# Designing a nanobody against a Parabacteroides lipocalin-like protein

The target is a lipocalin-like domain-containing protein from Parabacteroides: MKTNMGKVFTTLLCMMMCLSLYAQGFTPDMVVGLWNFSAPNAPYGYQEGTCQIKKTGENLSAVFTISGTEMTVKEIKKESNTYKCNFYVDGTYVSLIFKQEDKKQLVGKANAEGMVIPITFTKIIKAVQAR

The starting nanobody, numbered sequentially along its chain, is: EVQLLESGGGEVQPGGSLRLSCAASGFTVSDAWMSWYRQAPGKQREWVSIISRVGRTYYAESVKGRFTISRDNAKNTLYLQMSSLRAEDTAVYYCARLTFPAAGNPNNPDAAYWGQGTLVTVKP

Structure prediction before any mutation:
Amino acid sequence: MKTNMGKVFTTLLCMMMCLSLYAQGFTPDMVVGLWNFSAPNAPYGYQEGTCQIKKTGENLSAVFTISGTEMTVKEIKKESNTYKCNFYVDGTYVSLIFKQEDKKQLVGKANAEGMVIPITFTKIIKAVQAR
Amino acid sequence: EVQLLESGGGEVQPGGSLRLSCAASGFTVSDAWMSWYRQAPGKQREWVSIISRVGRTYYAESVKGRFTISRDNAKNTLYLQMSSLRAEDTAVYYCARLTFPAAGNPNNPDAAYWGQGTLVTVKP
């Protein structure tokens, strides 16, 4: 079992960031939803996919999906205008920081073993219902 | 010194199968992100498949369901099993060891270690 320390760390960070969100008196939920992400400087195979951001009670979480493989982000912390989280991508620890640019776009950067990888999220507009 | 030696290329009929090998030295293949690329004449090198250090695999859309990347840790060798081959699969195939996480840009020669390539020709 290789992930117990990462899970404990992520849980503690989420608790602290939930308190910071409430202390600001501002709870914008516009990051919730389904997003396409693009990271053209990531290794091929990892450069695009989806990110489902959910809110359950006070907790923000996400699931990244790359070609059907899911990577779970248990907690996303909000500090002022910035969202922060840590998770594993196929055994590699990734730190992600992003902010909302507008209703349809998030922008940020991922740090994986010291490499900074720019990442952009674009809100998915349901094409099936776009008539 | 890191070295990668591809083999197994050759001529094959459409619909045929071929297995490429990449013998590695100077590192352990299971400690690295390993990838296959290909370059058809007159075209840019394109990504084909990757296997992560934990064994998770990803494929370019053009080869999904036809190609399988794998490794044999005892032989320190990366494989690409190709089946249902088509004329558009004709290319020189390159094995690459990625310098994680730097290897998102195929024009950066320091982002990966590359083999010499092996030619695959699909002919009618």

All structures and outcomes here come from computation, and none has been measured in an experiment.

## The CDR2 and CDR3 loops

The first mutant is R53N+A102W. In the binder's CDR2, R53 hydrogen-bonds to target T92 and forms a salt bridge with target E113, while A102 in CDR3 has no steady contact. Following these replacements, the target is predicted to be bound far worse than by the starting design, our baseline. No reliable pose emerges. Short, neutral asparagine cannot keep the salt bridge, and tryptophan may crowd the interface.

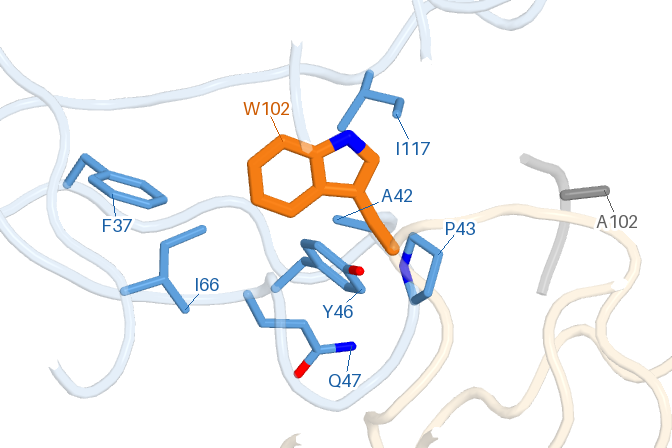
A102W laid onto the baseline pose near target P43, Y46 and Q47, with the old side chain gray, the new one orange and target residues blue. Each close-up shows one of several predicted models, with close polar atoms joined by dashes; the description keeps to bonds found in a majority of the models.

A102V+G104I enlarges two CDR3 residues, of which only G104 grazes the target, at N41 and A42. Relative to the baseline, the pair makes a much poorer predicted binder. The model cannot place it with confidence. Branched side chains may not fit here, or may bend the loop.

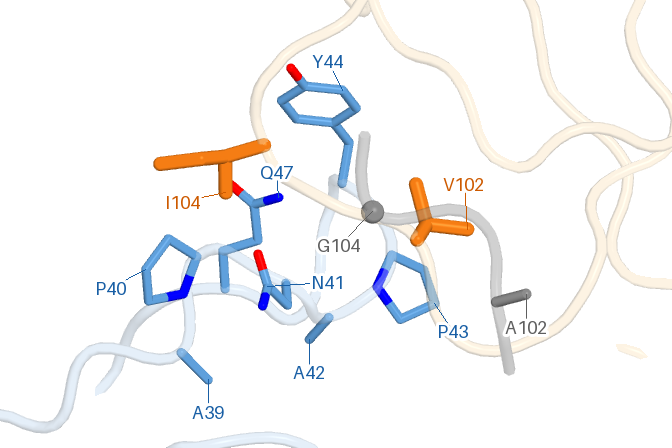
G104I and A102V laid onto the baseline pose beside target N41, A42 and P43.

In S52N+F100Y+P101M, the outgoing S52 rests against target D90 and F100 against target P43, while P101 brushes target A112, E113 and M115. With these installed, the binder is expected to prove roughly equivalent, so the baseline stays. The pose shifts: N52 hydrogen-bonds to target Y46, Y100 spreads from target P43 to M115, and M101 also meets M115. Contacts lost by binder Y37, W47 and R56 may offset these gains.

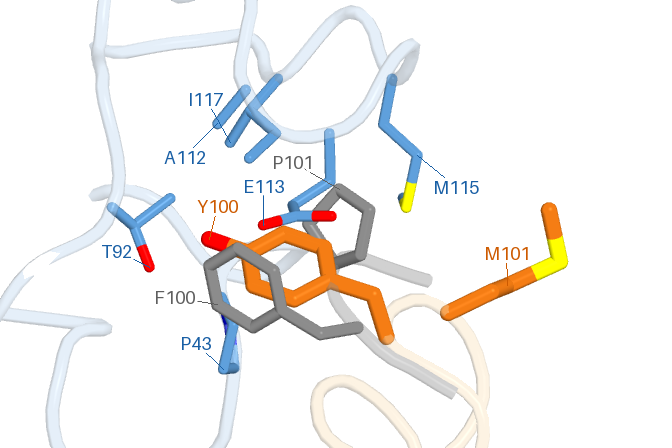
F100Y and P101M with target P43, A112, E113 and M115.

V54M+F100L+G104A changes residues lying against target D90, against target P43, and lightly on target N41 and A42, respectively. Predicted binding goes up sharply, and this mutant becomes the baseline. M54 packs against target D90 and G91, with a backbone hydrogen bond to D90. L100 sits on target A112 and E113, and A104 on target A42. Binder S52 and the R53 backbone also gain hydrogen bonds to D90, and R56 gains one to target Y46. Flexible methionine may let CDR2 settle around the aspartate, but no single replacement can take the credit.

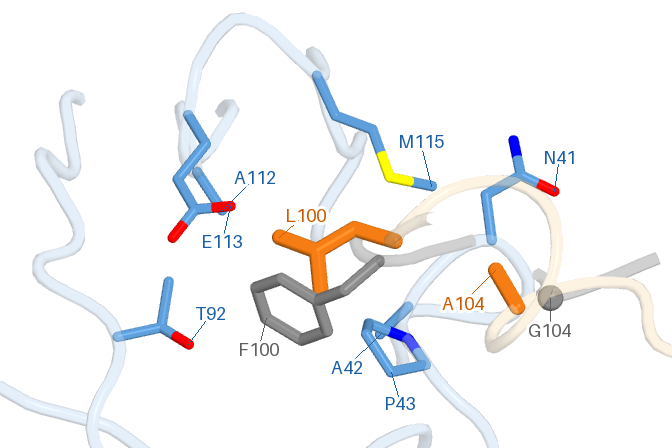
F100L and G104A with target A42, P43, A112 and E113.

## Around target D90, E113 and M115

R53H+Y58L+A104D replaces the arginine bonded to target D90, T92 and E113, the tyrosine on target Y44 and G45, and the alanine on target A42. The computed verdict is greatly reduced binding, with no dependable pose. Histidine probably lacks the reach and charge to pair with E113, though the lost ring at 58 or the new charge at 104 could also matter.

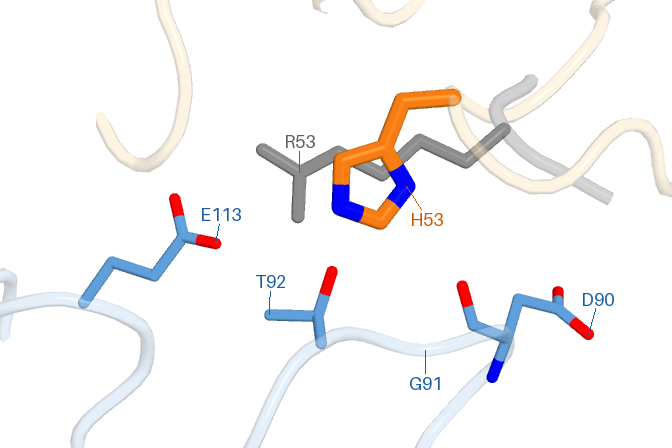
R53H with target D90, T92 and E113.

S52T+M54A+L100F alters two hydrogen-bond partners of target D90 and the leucine on target A112 and E113. Carrying these, the binder is predicted to bind far worse than the baseline. A54 still touches D90, but positions 52, 53 and 54 all lose their hydrogen bonds to it. That loss may outweigh a new salt bridge from binder R56 to D90 and the wider reach of F100, which adds target P43, M115 and I117.

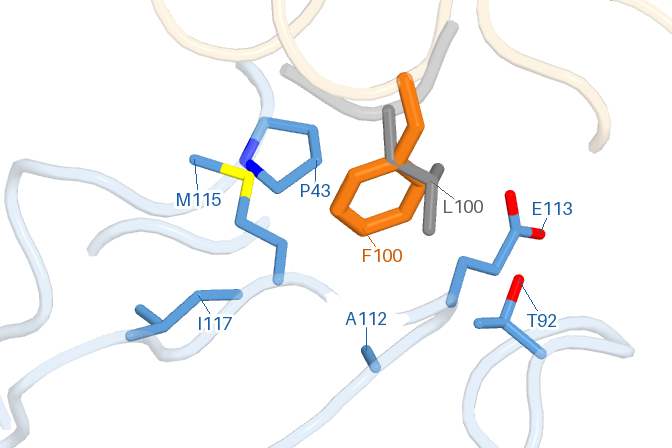
L100F with target P43, A112, M115 and I117.

D31S+L100F changes the same leucine along with D31, a CDR1 residue without steady contact. Following this pair, the target is expected to be bound far more weakly. F100 again covers more surface, but binder R53 loses its backbone bond to target D90, and R56 lets go of target Y46. The ring plausibly unseats CDR2, although D31S may contribute. More contact at one position need not improve the whole interface.

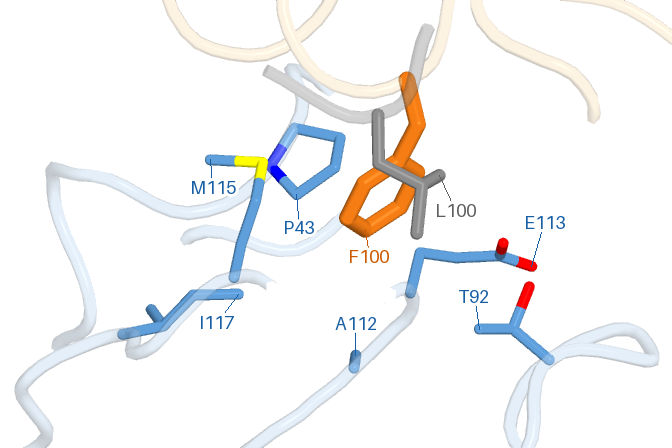
L100F with target T92, A112, E113 and M115.

In A32Y+P101S, the binder's A32 has no steady contact and P101 lies against target M115. Relative to the baseline, the pair makes a better predicted binder, and both replacements are carried forward. Y32 makes no steady contact either, and S101 only brushes M115, which L100 now packs against. Removing proline may let the leucine settle, but the contacts do not clearly explain the gain.

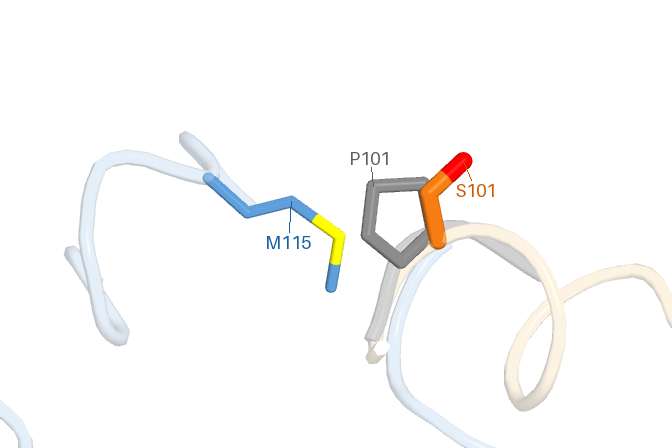
P101S beside target M115.

S52G+Y58M+L100N changes the serine bonded to target D90, the tyrosine on target Y44 and G45, and the leucine on target A112, E113 and M115. With these installed, the binder is modelled as far inferior, and its pose is uncertain. Glycine has no hydroxyl to offer D90, methionine lacks the flat ring, and polar asparagine probably suits A112 and M115 poorly.

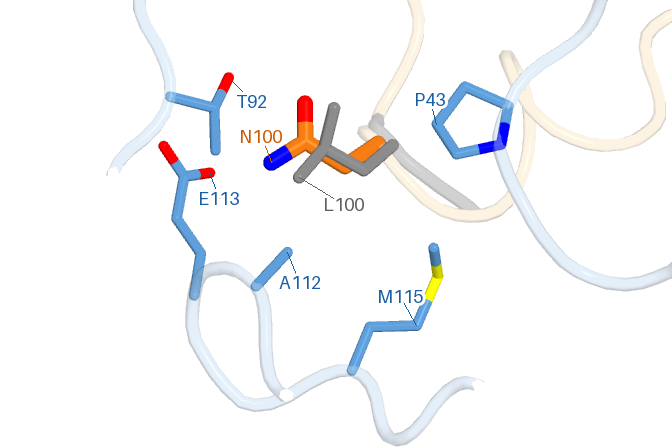
L100N laid onto the baseline pose near target A112, E113 and M115.

S101F+A104G involves only glancing contacts, S101 with target M115 and A104 with the target loop from N41 to Q47. Predicted binding goes down. F101 packs against M115, while G104 still only skims the loop. Glycine may loosen CDR3, but the contacts give no clear reason.

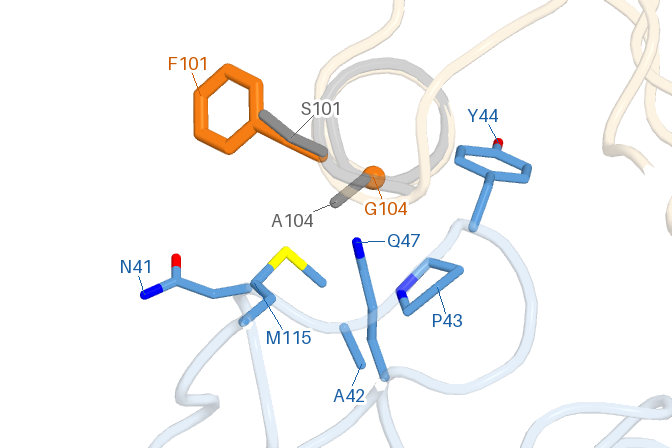
A104G and S101F with target A42, P43, Q47 and M115.

R53Y+M54K replaces both residues that make backbone bonds to target D90. R53 also holds target T92 and E113, and M54 covers target G91. The predicted verdict is much reduced binding, without a trustworthy pose. Tyrosine cannot form the salt bridge, and a positive charge one position along apparently does not make up for it.

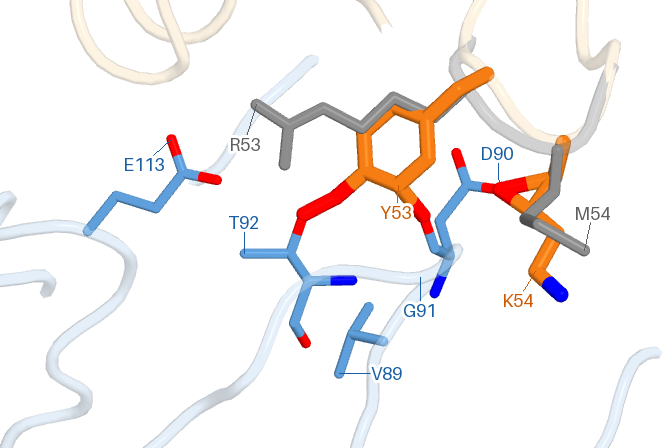
R53Y and M54K with target D90, G91, T92 and E113.

M54V+S101P restores two starting residues, in place of the methionine on target D90 and G91 and the serine grazing target M115. Carrying them, the binder is computed to bind far worse. P101 packs against M115 again. V54 touches D90 but lacks the backbone bond and the G91 contact, and binder R53 no longer packs against D90. Short, branched valine probably fits this target loop less well, though proline may share the blame.

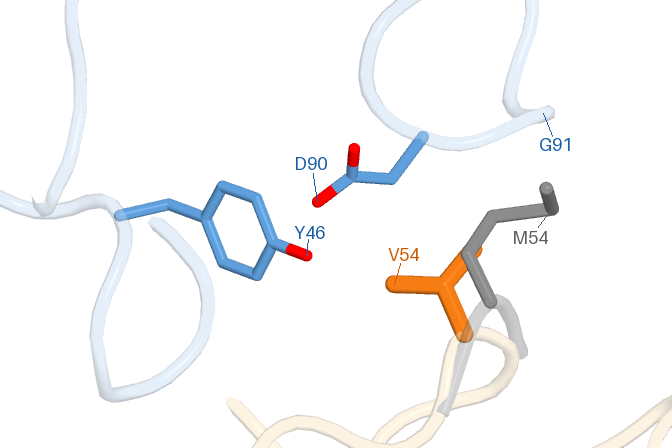
M54V with target Y46, D90 and G91.

## The target's N41–Q47 loop and its neighbours

In W33G+A104L, the outgoing CDR1 tryptophan lies on target P43 and Y46, and A104 skims the same loop. Following these replacements, the target is predicted to be bound far worse. The binder adopts a different pose, with G33 out of steady contact and L104 against target P43, A112 and M115. The lost ring probably helped orient the binder, and leucine may not fit where alanine sat.

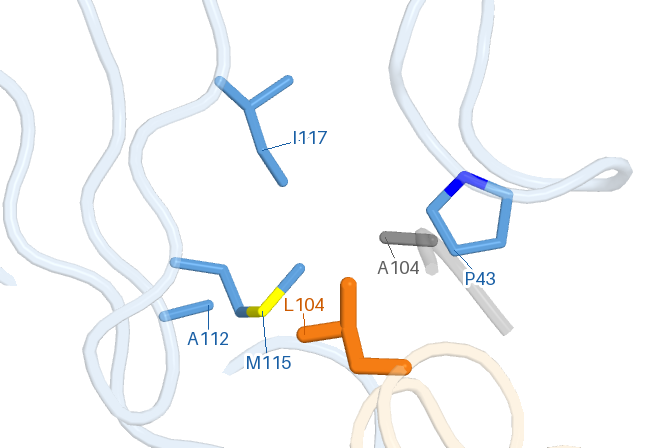
A104L near target P43, A112 and M115, with the old binder laid onto the new pose.

R53N+A104V changes that same alanine and the arginine engaging target D90, T92 and E113. Relative to the baseline, this makes a much poorer binder in the model, which finds no convincing pose. Every mutant lacking R53 fares this way, which points to its salt bridge and hydrogen bonds, although each carries other replacements too.

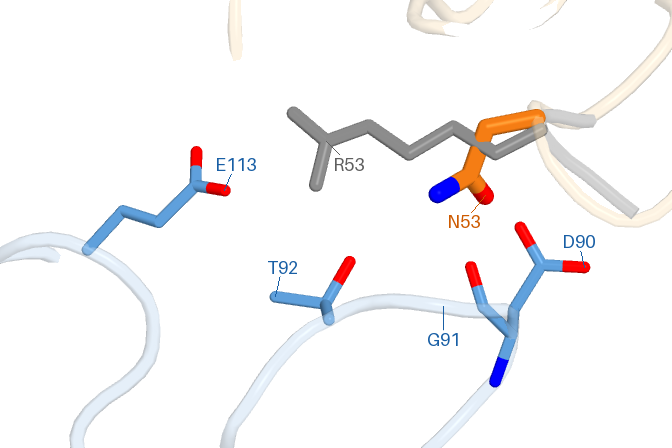
R53N laid onto the baseline pose near target D90, T92 and E113.

L100F+A104G returns two CDR3 positions to their starting residues. L100 covers target A112, E113 and M115, and A104 lightly meets the N41–Q47 loop. With the pair installed, the binder is expected to prove far inferior. F100 adds target P43, T92 and I117, and G104 gains a backbone hydrogen bond to target Q47. However, binder R53 and M54 lose their packing against target D90 and G91, respectively. CDR3 again seems to gain contact at the expense of CDR2.

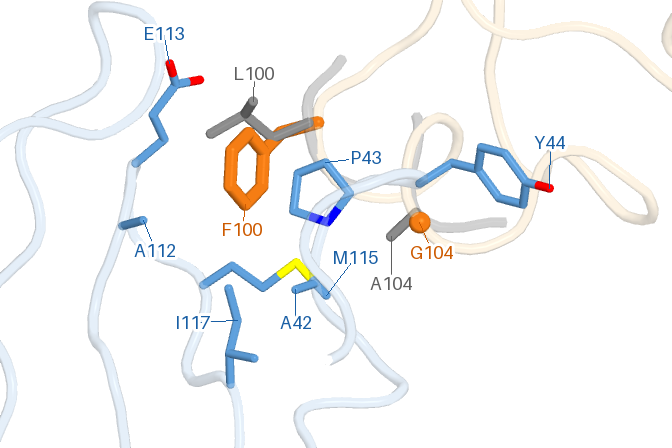
L100F and A104G with target P43, Y44, M115 and I117.

W33F+M54R+Y58S changes two aromatic residues that cover target P43 through Y46, plus the methionine on target D90 and G91. Predicted binding drops steeply, and no pose is reliable. Shrinking one ring and removing the other probably strips packing from the target loop, while the effect of arginine cannot be separated out.

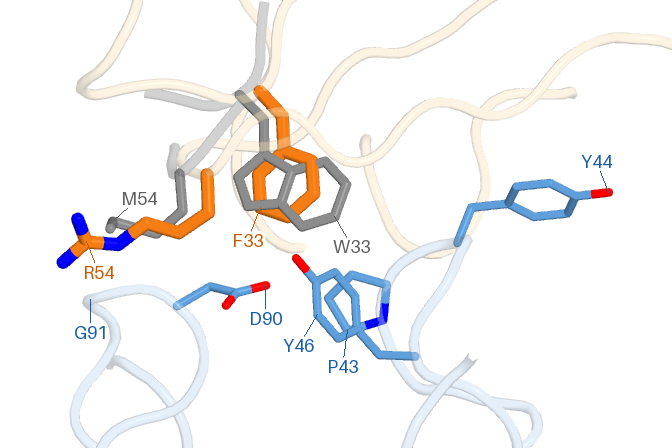
W33F and M54R with target P43, Y46, D90 and G91.

L100F+S101P+A104G restores the whole starting CDR3. It replaces the leucine on target A112, E113 and M115 and the small residues brushing M115 and the N41–Q47 loop. Carrying these, the binder is predicted to bind far worse than the baseline and cannot be placed with confidence. Binder Y32 and M54 remain, so they appear insufficient without a suitable CDR3.

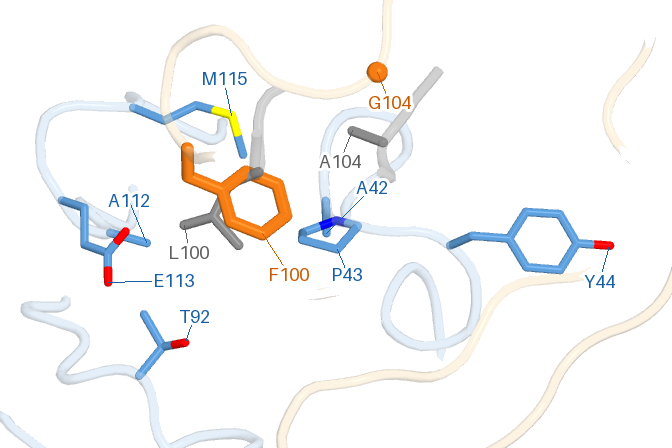
L100F and A104G laid onto the baseline pose near target P43, A112 and M115.

## The whole interface

The best design carries A32Y+V54M+F100L+P101S+G104A. It is predicted to bind far better than the start, through a confidently modelled interface.

Its sequence is: EVQLLESGGGEVQPGGSLRLSCAASGFTVSDYWMSWYRQAPGKQREWVSIISRMGRTYYAESVKGRFTISRDNAKNTLYLQMSSLRAEDTAVYYCARLTLSAAANPNNPDAAYWGQGTLVTVKP

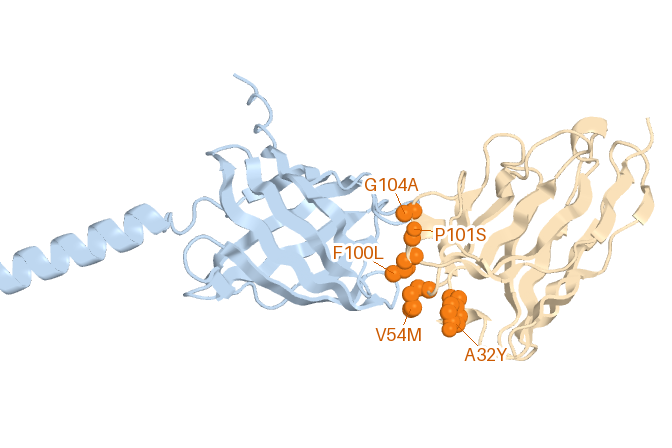
The final complex, with the target pale blue, the binder pale orange and the side chains that differ from the start as orange spheres.

The predictions favor a CDR2 that surrounds target D90. Binder S52 supplies a small hydrogen-bond donor, M54 a flexible nonpolar chain over target D90 and G91, and R53 a long, positive side chain reaching target T92 and E113. Against target P43 through Y46, they favor keeping the binder's aromatic W33 and Y58, supported by W47, R56, P106 and a backbone hydrogen bond from A103 to target Y44. In CDR3 they favor a medium-sized aliphatic residue, L100, against target A112, E113 and M115, with serine at 101 and alanine at 104.

Because the replacements always come in groups, these preferences are inferences. The predictions argue against removing R53, shrinking the aromatics at 33 and 58, replacing L100 with phenylalanine or asparagine, and putting a bulky or acidic residue at 104. They also disfavor extra CDR3 contact that loosens the hold of CDR2 on target D90.